The target was thioredoxin from Listeriaceae.

Target sequence: MTSIEIKSLEEFQNHMASEELVYVDFWKDNCPNCKMLDLSFQEFNNSAQAEKVKVLKVKLEEMGENFFFEQDIRQTPTLVLYKGGEELTRLNGFIPPNKIEEILEQNA

Starting antibody Fv, numbered sequentially along each chain: VH: QVQLVESGGGVVQPGRSLRLSCAASGFTFSDQEMHWIRQSPGKGLEWVAIINYDGDSQYYADSVKGRFTISRDNSKNTLYLQMNSLRAEDTAVYYCAKPWGDDPLENDGSLVWGQGTTVTVSS VL: DIQMTQSPSTLSTSVGDRVTITCRASQSDDVWYAWYQQKPGKAPKLLIYKTSTLESGVPSRFSGSGSGTEFTLTISSLQPDDFATYYCQQNDFPYTFGQGTKLEIK

All structures and binding changes described here were computed predictions, not experimental observations.

## Trial 1: light D92E

Swapping in light D92E left the antibody a stronger predicted binder. This CDR-L3 residue rested against target Lys35 both before and after, while light Asp29 lost its backbone hydrogen bond to that lysine. The longer acidic side chain may have suited the flexible, positive lysine better, although no salt bridge appeared. The variant became the template, the design on which further edits were made.

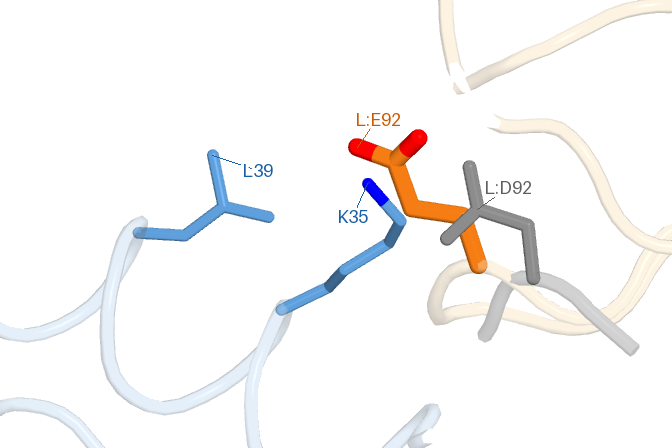
Light D92E near target Lys35 and Leu39, with the old side chain gray, the new one orange and target residues blue. In every panel, a dashed line is a polar contact in that particular model; the description keeps to bonds found in a majority of the models.

## Trial 2: heavy L105V

For heavy L105V, the predicted consequence was that binding worsened. Leu105 in CDR-H3 had lain against target Arg74 and Gln75, with a backbone hydrogen bond to Lys28. Valine kept the first two contacts but made its backbone bond to Thr76 instead. A shorter, beta-branched side chain perhaps fitted this target loop less well. Leucine stayed.

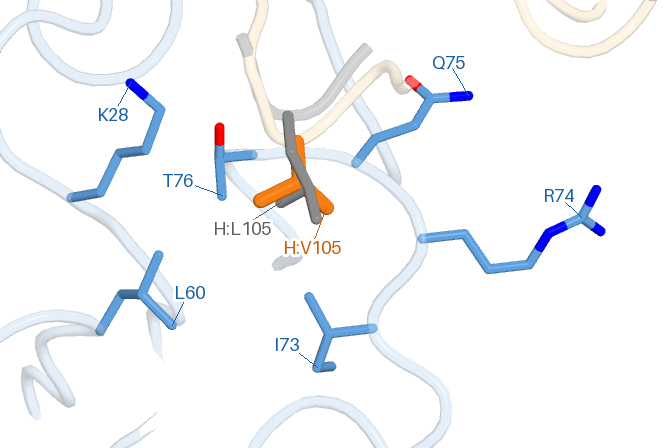
Heavy L105V among target Lys28, Arg74, Gln75 and Thr76.

## Trial 3: heavy P104K and light D30M

According to the prediction, heavy P104K with light D30M made the antibody worse at holding the target. Lysine met target Gln75 as proline had, while methionine lost the faint contact that light Asp30 had with target Lys35. Loosening CDR-H3, placing a positive charge near target Arg74 or removing an acid near Lys35 could each have contributed. Neither edit was kept.

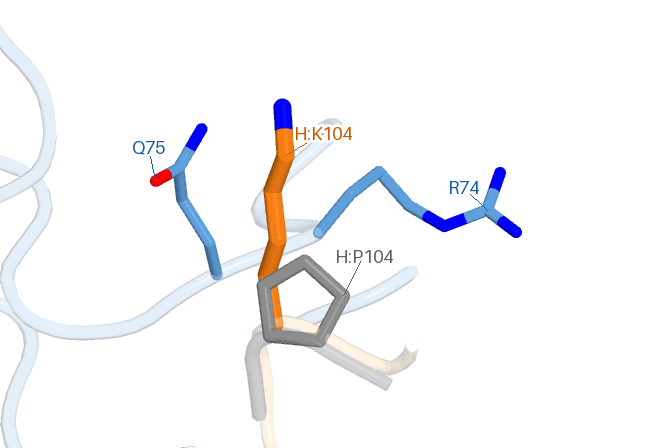
Heavy P104K beside target Arg74 and Gln75.

## Trial 4: heavy E33D

The heavy E33D variant was predicted to perform far worse than the template. Aspartate at this CDR-H1 position still hydrogen-bonded to target Asn33, but heavy Asn52 lost its bonds to the backbone of target Asn92 and Phe94. A new contact from heavy Tyr59 to target Met36 did not compensate. Reaching Asn33 with a shorter side chain probably pulled the neighbouring CDR-H2 out of position, and Glu33 was retained.

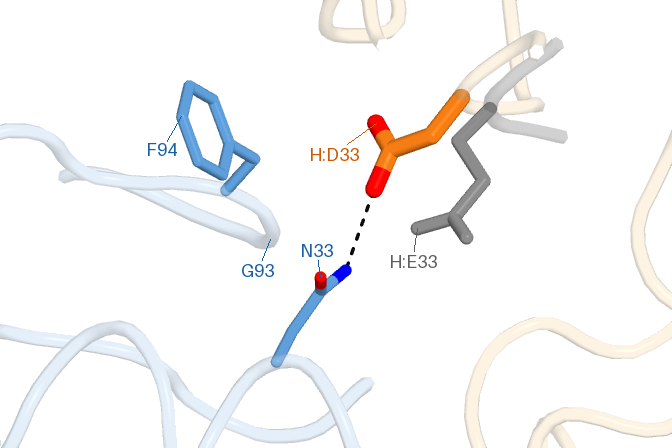
Heavy E33D with target Asn33, Gly93 and Phe94.

## Trial 5: light N91S

Judged against the template, light N91S conferred improved binding in the model. Both residues sat against target Pro32, so the differences lay nearby. Light Asp29 regained its backbone bond to target Lys35 and light Val31 also reached that lysine, while light Trp32 lost a hydrogen bond to target Asn30 and light Tyr95 eased off Pro32. The smaller serine may have let the light loops settle more comfortably. It was carried forward.

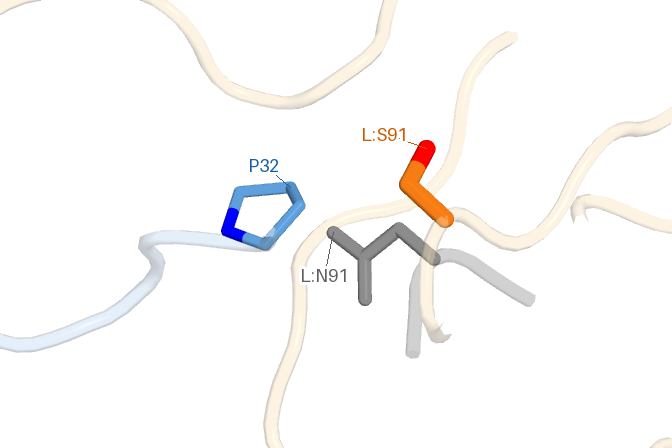
Light N91S next to target Pro32.

## Trial 6: heavy E33N

Swapping in heavy E33N produced a much weaker predicted binder. The hydrogen bond to target Asn33 disappeared, leaving asparagine only grazing Asn33 and Phe94. Light Asp29 and Ser91 also lost their hold on target Lys35 and Pro32, respectively. Since aspartate had kept the charge and still fared badly, glutamate's reach seemed important here. The template was unchanged.

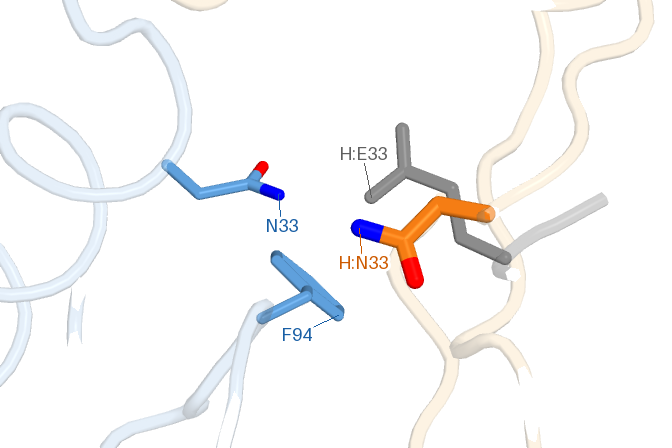
Heavy E33N near target Asn33 and Phe94.

## Trial 7: heavy E33D and L105F

With heavy E33D and L105F together, predicted binding worsened. Phenylalanine extended leucine's contacts with target Arg74 and Gln75 to Lys28, Leu60 and Thr76. Asp33 kept the bond to target Asn33, but heavy Asn52 again lost its bonds to the target backbone, and heavy Tyr53 left target Asn92. The drop was milder than for E33D alone, though the template had changed in between, so phenylalanine could not be credited. Both edits were dropped.

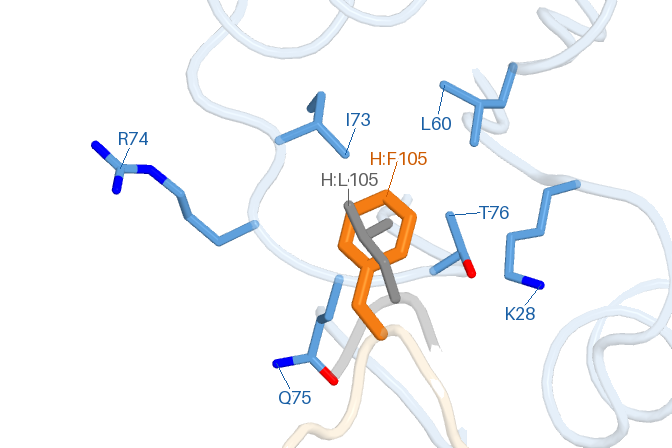
Heavy L105F among target Lys28, Leu60, Arg74, Gln75 and Thr76.

## Trial 8: heavy S57L

According to the prediction, heavy S57L made the antibody far worse at holding the target. Ser57 in CDR-H2 had rested on target Pro96, and leucine added Phe94 and Lys99. Yet heavy Asn52 lost its bonds to the backbone of target Asn92 and Phe94. The extra bulk probably displaced the loop, trading well-aligned polar bonds for less useful surface contact. Serine stayed.

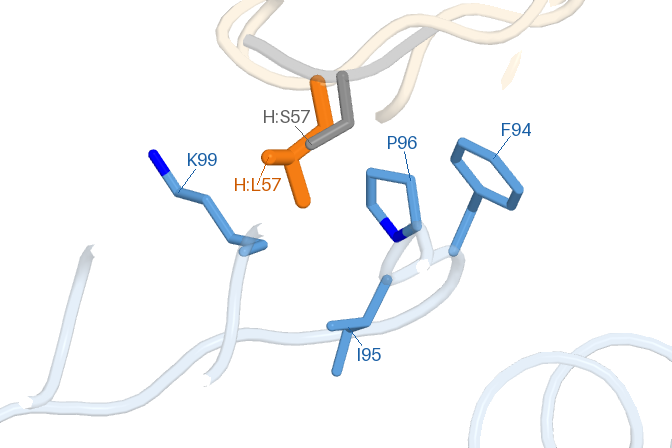
Heavy S57L against target Phe94, Pro96 and Lys99.

## Trial 9: heavy N107S

Against the target, the heavy N107S variant performed far below the template in the model. Asn107 had only skimmed the target stretch from Asn30 to Asn33. Serine made a backbone hydrogen bond to target Lys28 instead, and light Asp29 lost its bond to target Lys35. These contacts hardly explained so large a drop; asparagine may have helped to shape CDR-H3. It was retained.

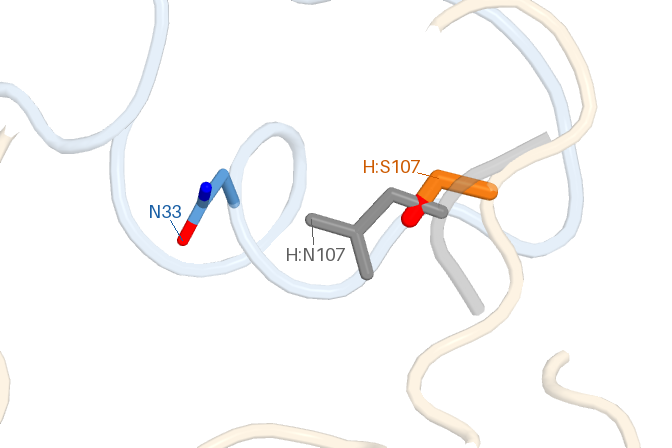
Heavy N107S near target Asn33.

## Trial 10: heavy D56L, P104A and G109S

Relative to the template, heavy D56L, P104A and G109S conferred greatly diminished predicted binding. Leu56 could not form aspartate's salt bridge with target Lys99. Ala104 gave up proline's contact with target Gln75 and only brushed Arg74, while Ser109 stayed as marginal to target Pro32 as glycine had been. The lost charge pair and altered CDR-H3 flexibility were both plausible causes, but could not be separated. None of the edits was kept.

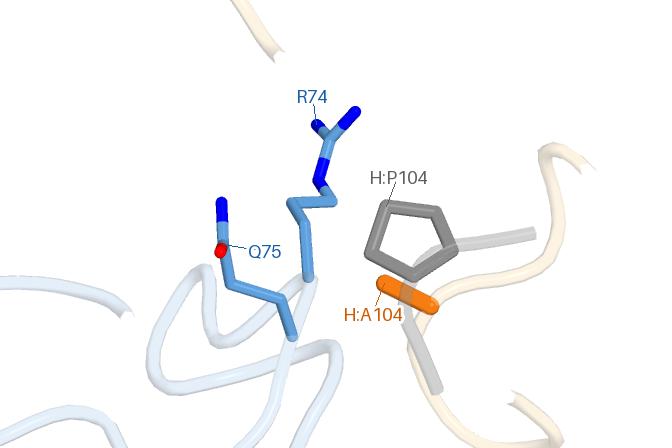
Heavy P104A beside target Arg74 and Gln75.

## Trial 11: heavy Y53A

Swapping in heavy Y53A left a weaker predicted binder. Tyrosine had leaned on target Asn92, whereas alanine made no lasting contact. Its neighbour, heavy Asn52, also lost its backbone-directed bonds to target Asn92 and Phe94 and its packing against Phe94. A side chain able to engage the target from position 53 may have helped steady CDR-H2. The edit was discarded.

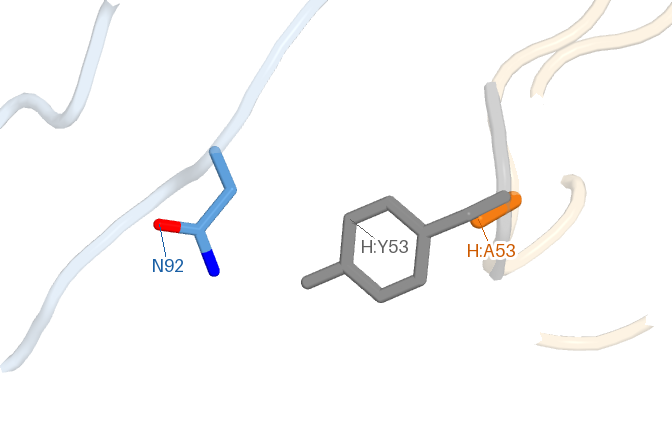
Heavy Y53A near target Asn92.

## Trial 12: light D29S and Y95K

The predicted result of light D29S with Y95K was that binding improved. Ser29 gave up the backbone bond to target Lys35, and Lys95 was as peripheral to target Pro32 as tyrosine had been. Around them, light Asp30 came against Lys35, light Val31 moved from Lys35 to target Asn30 and Pro32, and light Ser91 drew back from Pro32. The gain may have come from this reseating of CDR-L1, but neither edit could be credited alone. Both entered the template.

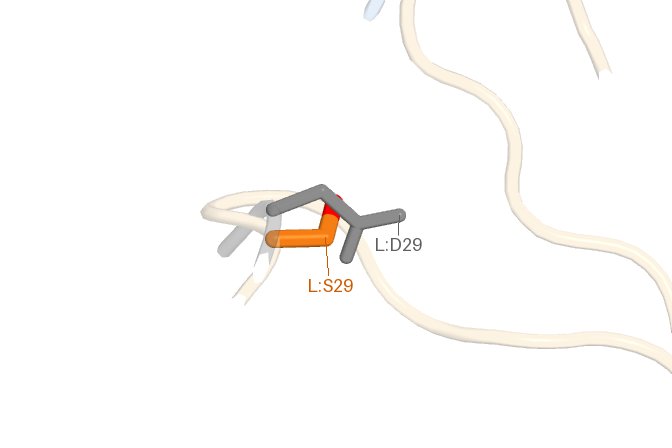
Light D29S, with no target residue close enough to be drawn.

## Trial 13: light F93L

According to the prediction, light F93L made the antibody worse at holding the target. Phenylalanine had spanned target Pro32, Met36 and Phe94, a hydrophobic patch. Leucine kept Met36 and Phe94 but missed Pro32, and a new contact between heavy Ser57 and Phe94 did not make up for it. In this setting, the smaller side chain apparently covered the patch less well, and the template kept Phe93.

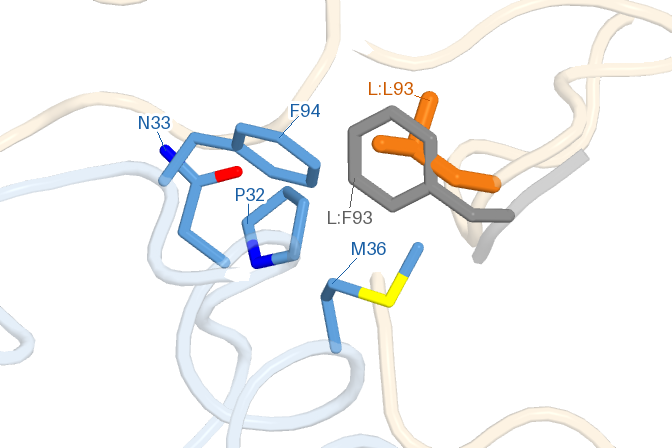
Light F93L among target Pro32, Asn33, Met36 and Phe94.

## Trial 14: heavy P104Y, heavy L105N and light W32Y

The variant with heavy P104Y, heavy L105N and light W32Y was predicted to perform worse than the template. Tyr104 still met target Gln75, but Asn105 lost leucine's close fit against Arg74 and Gln75. Light Tyr32 stayed against target Asn30 without tryptophan's backbone hydrogen bond. Losing the hydrophobic side chain at 105 was a reasonable suspect, though any of the edits could have contributed. All were dropped.

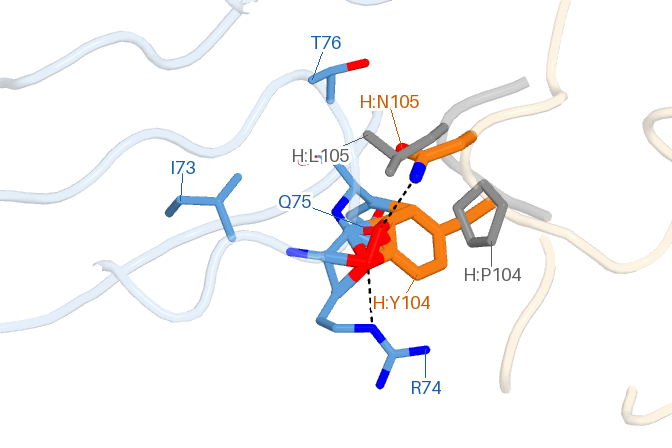
Heavy L105N and P104Y along target Ile73, Arg74, Gln75 and Thr76.

## Trial 15: heavy Y53D, heavy D54E and light F93L

Judged against the template, heavy Y53D, heavy D54E and light F93L together conferred improved predicted binding. Asp53 exchanged tyrosine's contact with target Asn92 for a hydrogen bond to Gln75, and Glu54 came just within reach of Asn92. Heavy Ser57 shifted from target Pro96 to Leu91 and Phe94, taking over the bond to the Phe94 backbone from heavy Asn52. Light Leu93 again missed target Pro32, but now met Asn33 as well as Met36 and Phe94.

Because F93L alone had lowered predicted binding on the same template, the heavy pair probably supplied the gain or created a setting that suited leucine. All three edits were carried forward.

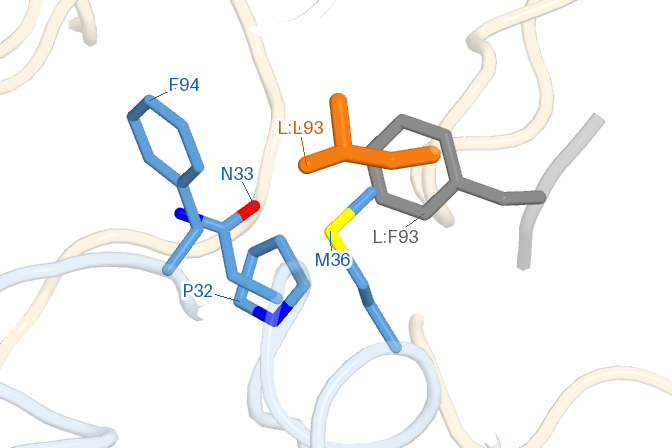
Light F93L with target Pro32, Asn33, Met36 and Phe94.

## Trial 16: heavy S57R and light S91T

Swapping in heavy S57R and light S91T gave a weaker predicted binder. Arginine kept serine's contacts and added target Pro96 and a bond to the Asn92 backbone, while threonine pressed closer to target Pro32. However, heavy Asn52 lost its own bond to Asn92, and heavy Leu105 left target Phe69. As with leucine, bulk at 57 may have crowded CDR-H2, and arginine also brought positive charge near target Lys99. Threonine's share was unknown, and both serines stayed.

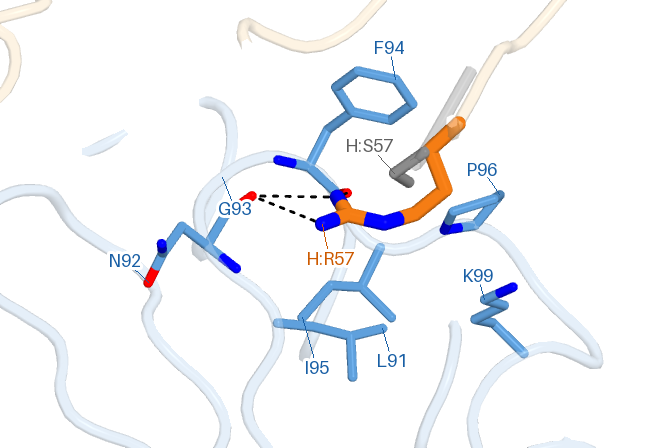
Heavy S57R near target Leu91, Asn92, Phe94, Pro96 and Lys99.

## Trial 17: light E92S and L93S

For light E92S with L93S, the model indicated that binding worsened sharply. Ser92 scarcely reached target Lys35, and Ser93 kept Met36 but lost Asn33 and Phe94. Heavy Asn52 and Asp53 also lost their bonds to target Asn92 and Gln75, although heavy Asp56 regained a salt bridge with target Lys99. Shrinking both CDR-L3 side chains seemed to unsettle the wider interface. The template was unchanged.

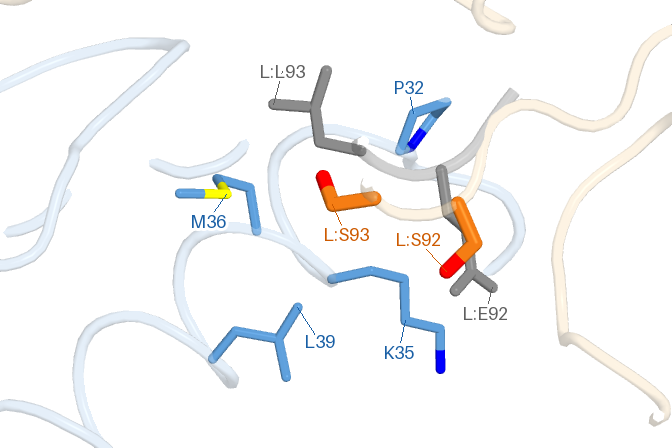
Light L93S and E92S near target Pro32, Lys35, Met36 and Leu39, with the old binder laid onto the new pose.

## Trial 18: light W32L and L93Q

According to the prediction, light W32L with L93Q made the antibody worse at holding the target. Leu32 stayed against target Asn30 and added a backbone hydrogen bond to it. Gln93 kept target Met36 and made a backbone-to-backbone bond with Pro32, but lost Asn33 and Phe94. The new bonds presumably could not replace hydrophobic cover over Phe94, though losing tryptophan may also have mattered. Neither edit was kept.

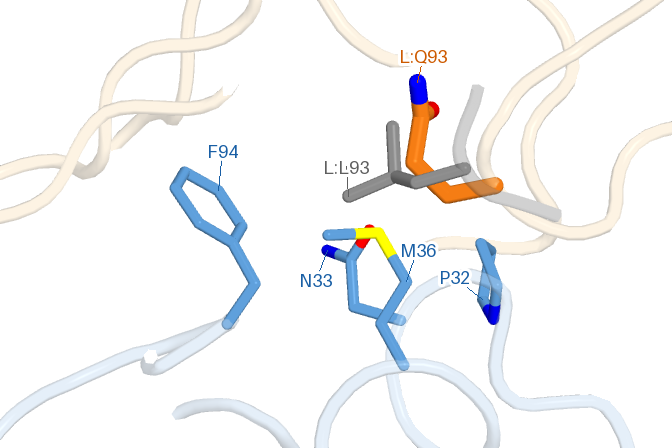
Light L93Q among target Pro32, Asn33, Met36 and Phe94.

## The resulting design and what the target wanted

The best design came from trial 15 and carried heavy Y53D and D54E with light D29S, N91S, D92E, F93L and Y95K. It was predicted to bind far better than the start, with a confidently modelled interface.

Final sequence: VH: QVQLVESGGGVVQPGRSLRLSCAASGFTFSDQEMHWIRQSPGKGLEWVAIINDEGDSQYYADSVKGRFTISRDNSKNTLYLQMNSLRAEDTAVYYCAKPWGDDPLENDGSLVWGQGTTVTVSS VL: DIQMTQSPSTLSTSVGDRVTITCRASQSSDVWYAWYQQKPGKAPKLLIYKTSTLESGVPSRFSGSGSGTEFTLTISSLQPDDFATYYCQQSELPKTFGQGTKLEIK

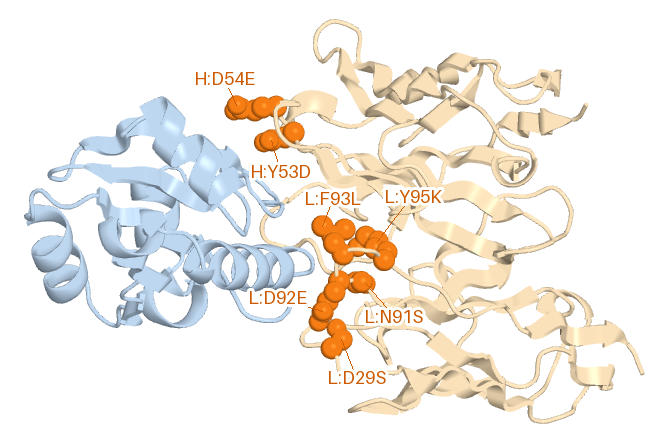
The whole final complex, with the target pale blue, the binder pale orange and side chains that differ from the start as orange spheres.

The predictions favored hydrophobic cover for target Phe94 and Met36, supplied by heavy Ile50, heavy Tyr59 and light 93. That last position appeared to need a sizeable nonpolar residue, with the choice between phenylalanine and leucine depending on its surroundings. They also favored precisely placed polar groups: heavy Glu33 for target Asn33, and heavy Asn52 with a small Ser57 for the backbone at target Asn92 and Phe94.

Toward the edges, the favored design set heavy Pro104 and Leu105 against the target's Arg74–Gln75 loop, with heavy Asp53 bonding to Gln75 and heavy Asn107 preserved. Acidic residues faced the target lysines, light Glu92 at Lys35 and heavy Asp56 at Lys99. Light Val31 and Trp32 covered the target's Asn30–Pro32 stretch, beside a small light Ser91.

The predictions argued against shortening heavy Glu33, enlarging heavy Ser57, trimming heavy 53, 105 or 107 to alanine, valine or serine respectively, and making light 93 polar. Extra contacts were no guarantee of better predicted binding, especially when they came at the cost of heavy Asn52's bond to the backbone of target Asn92.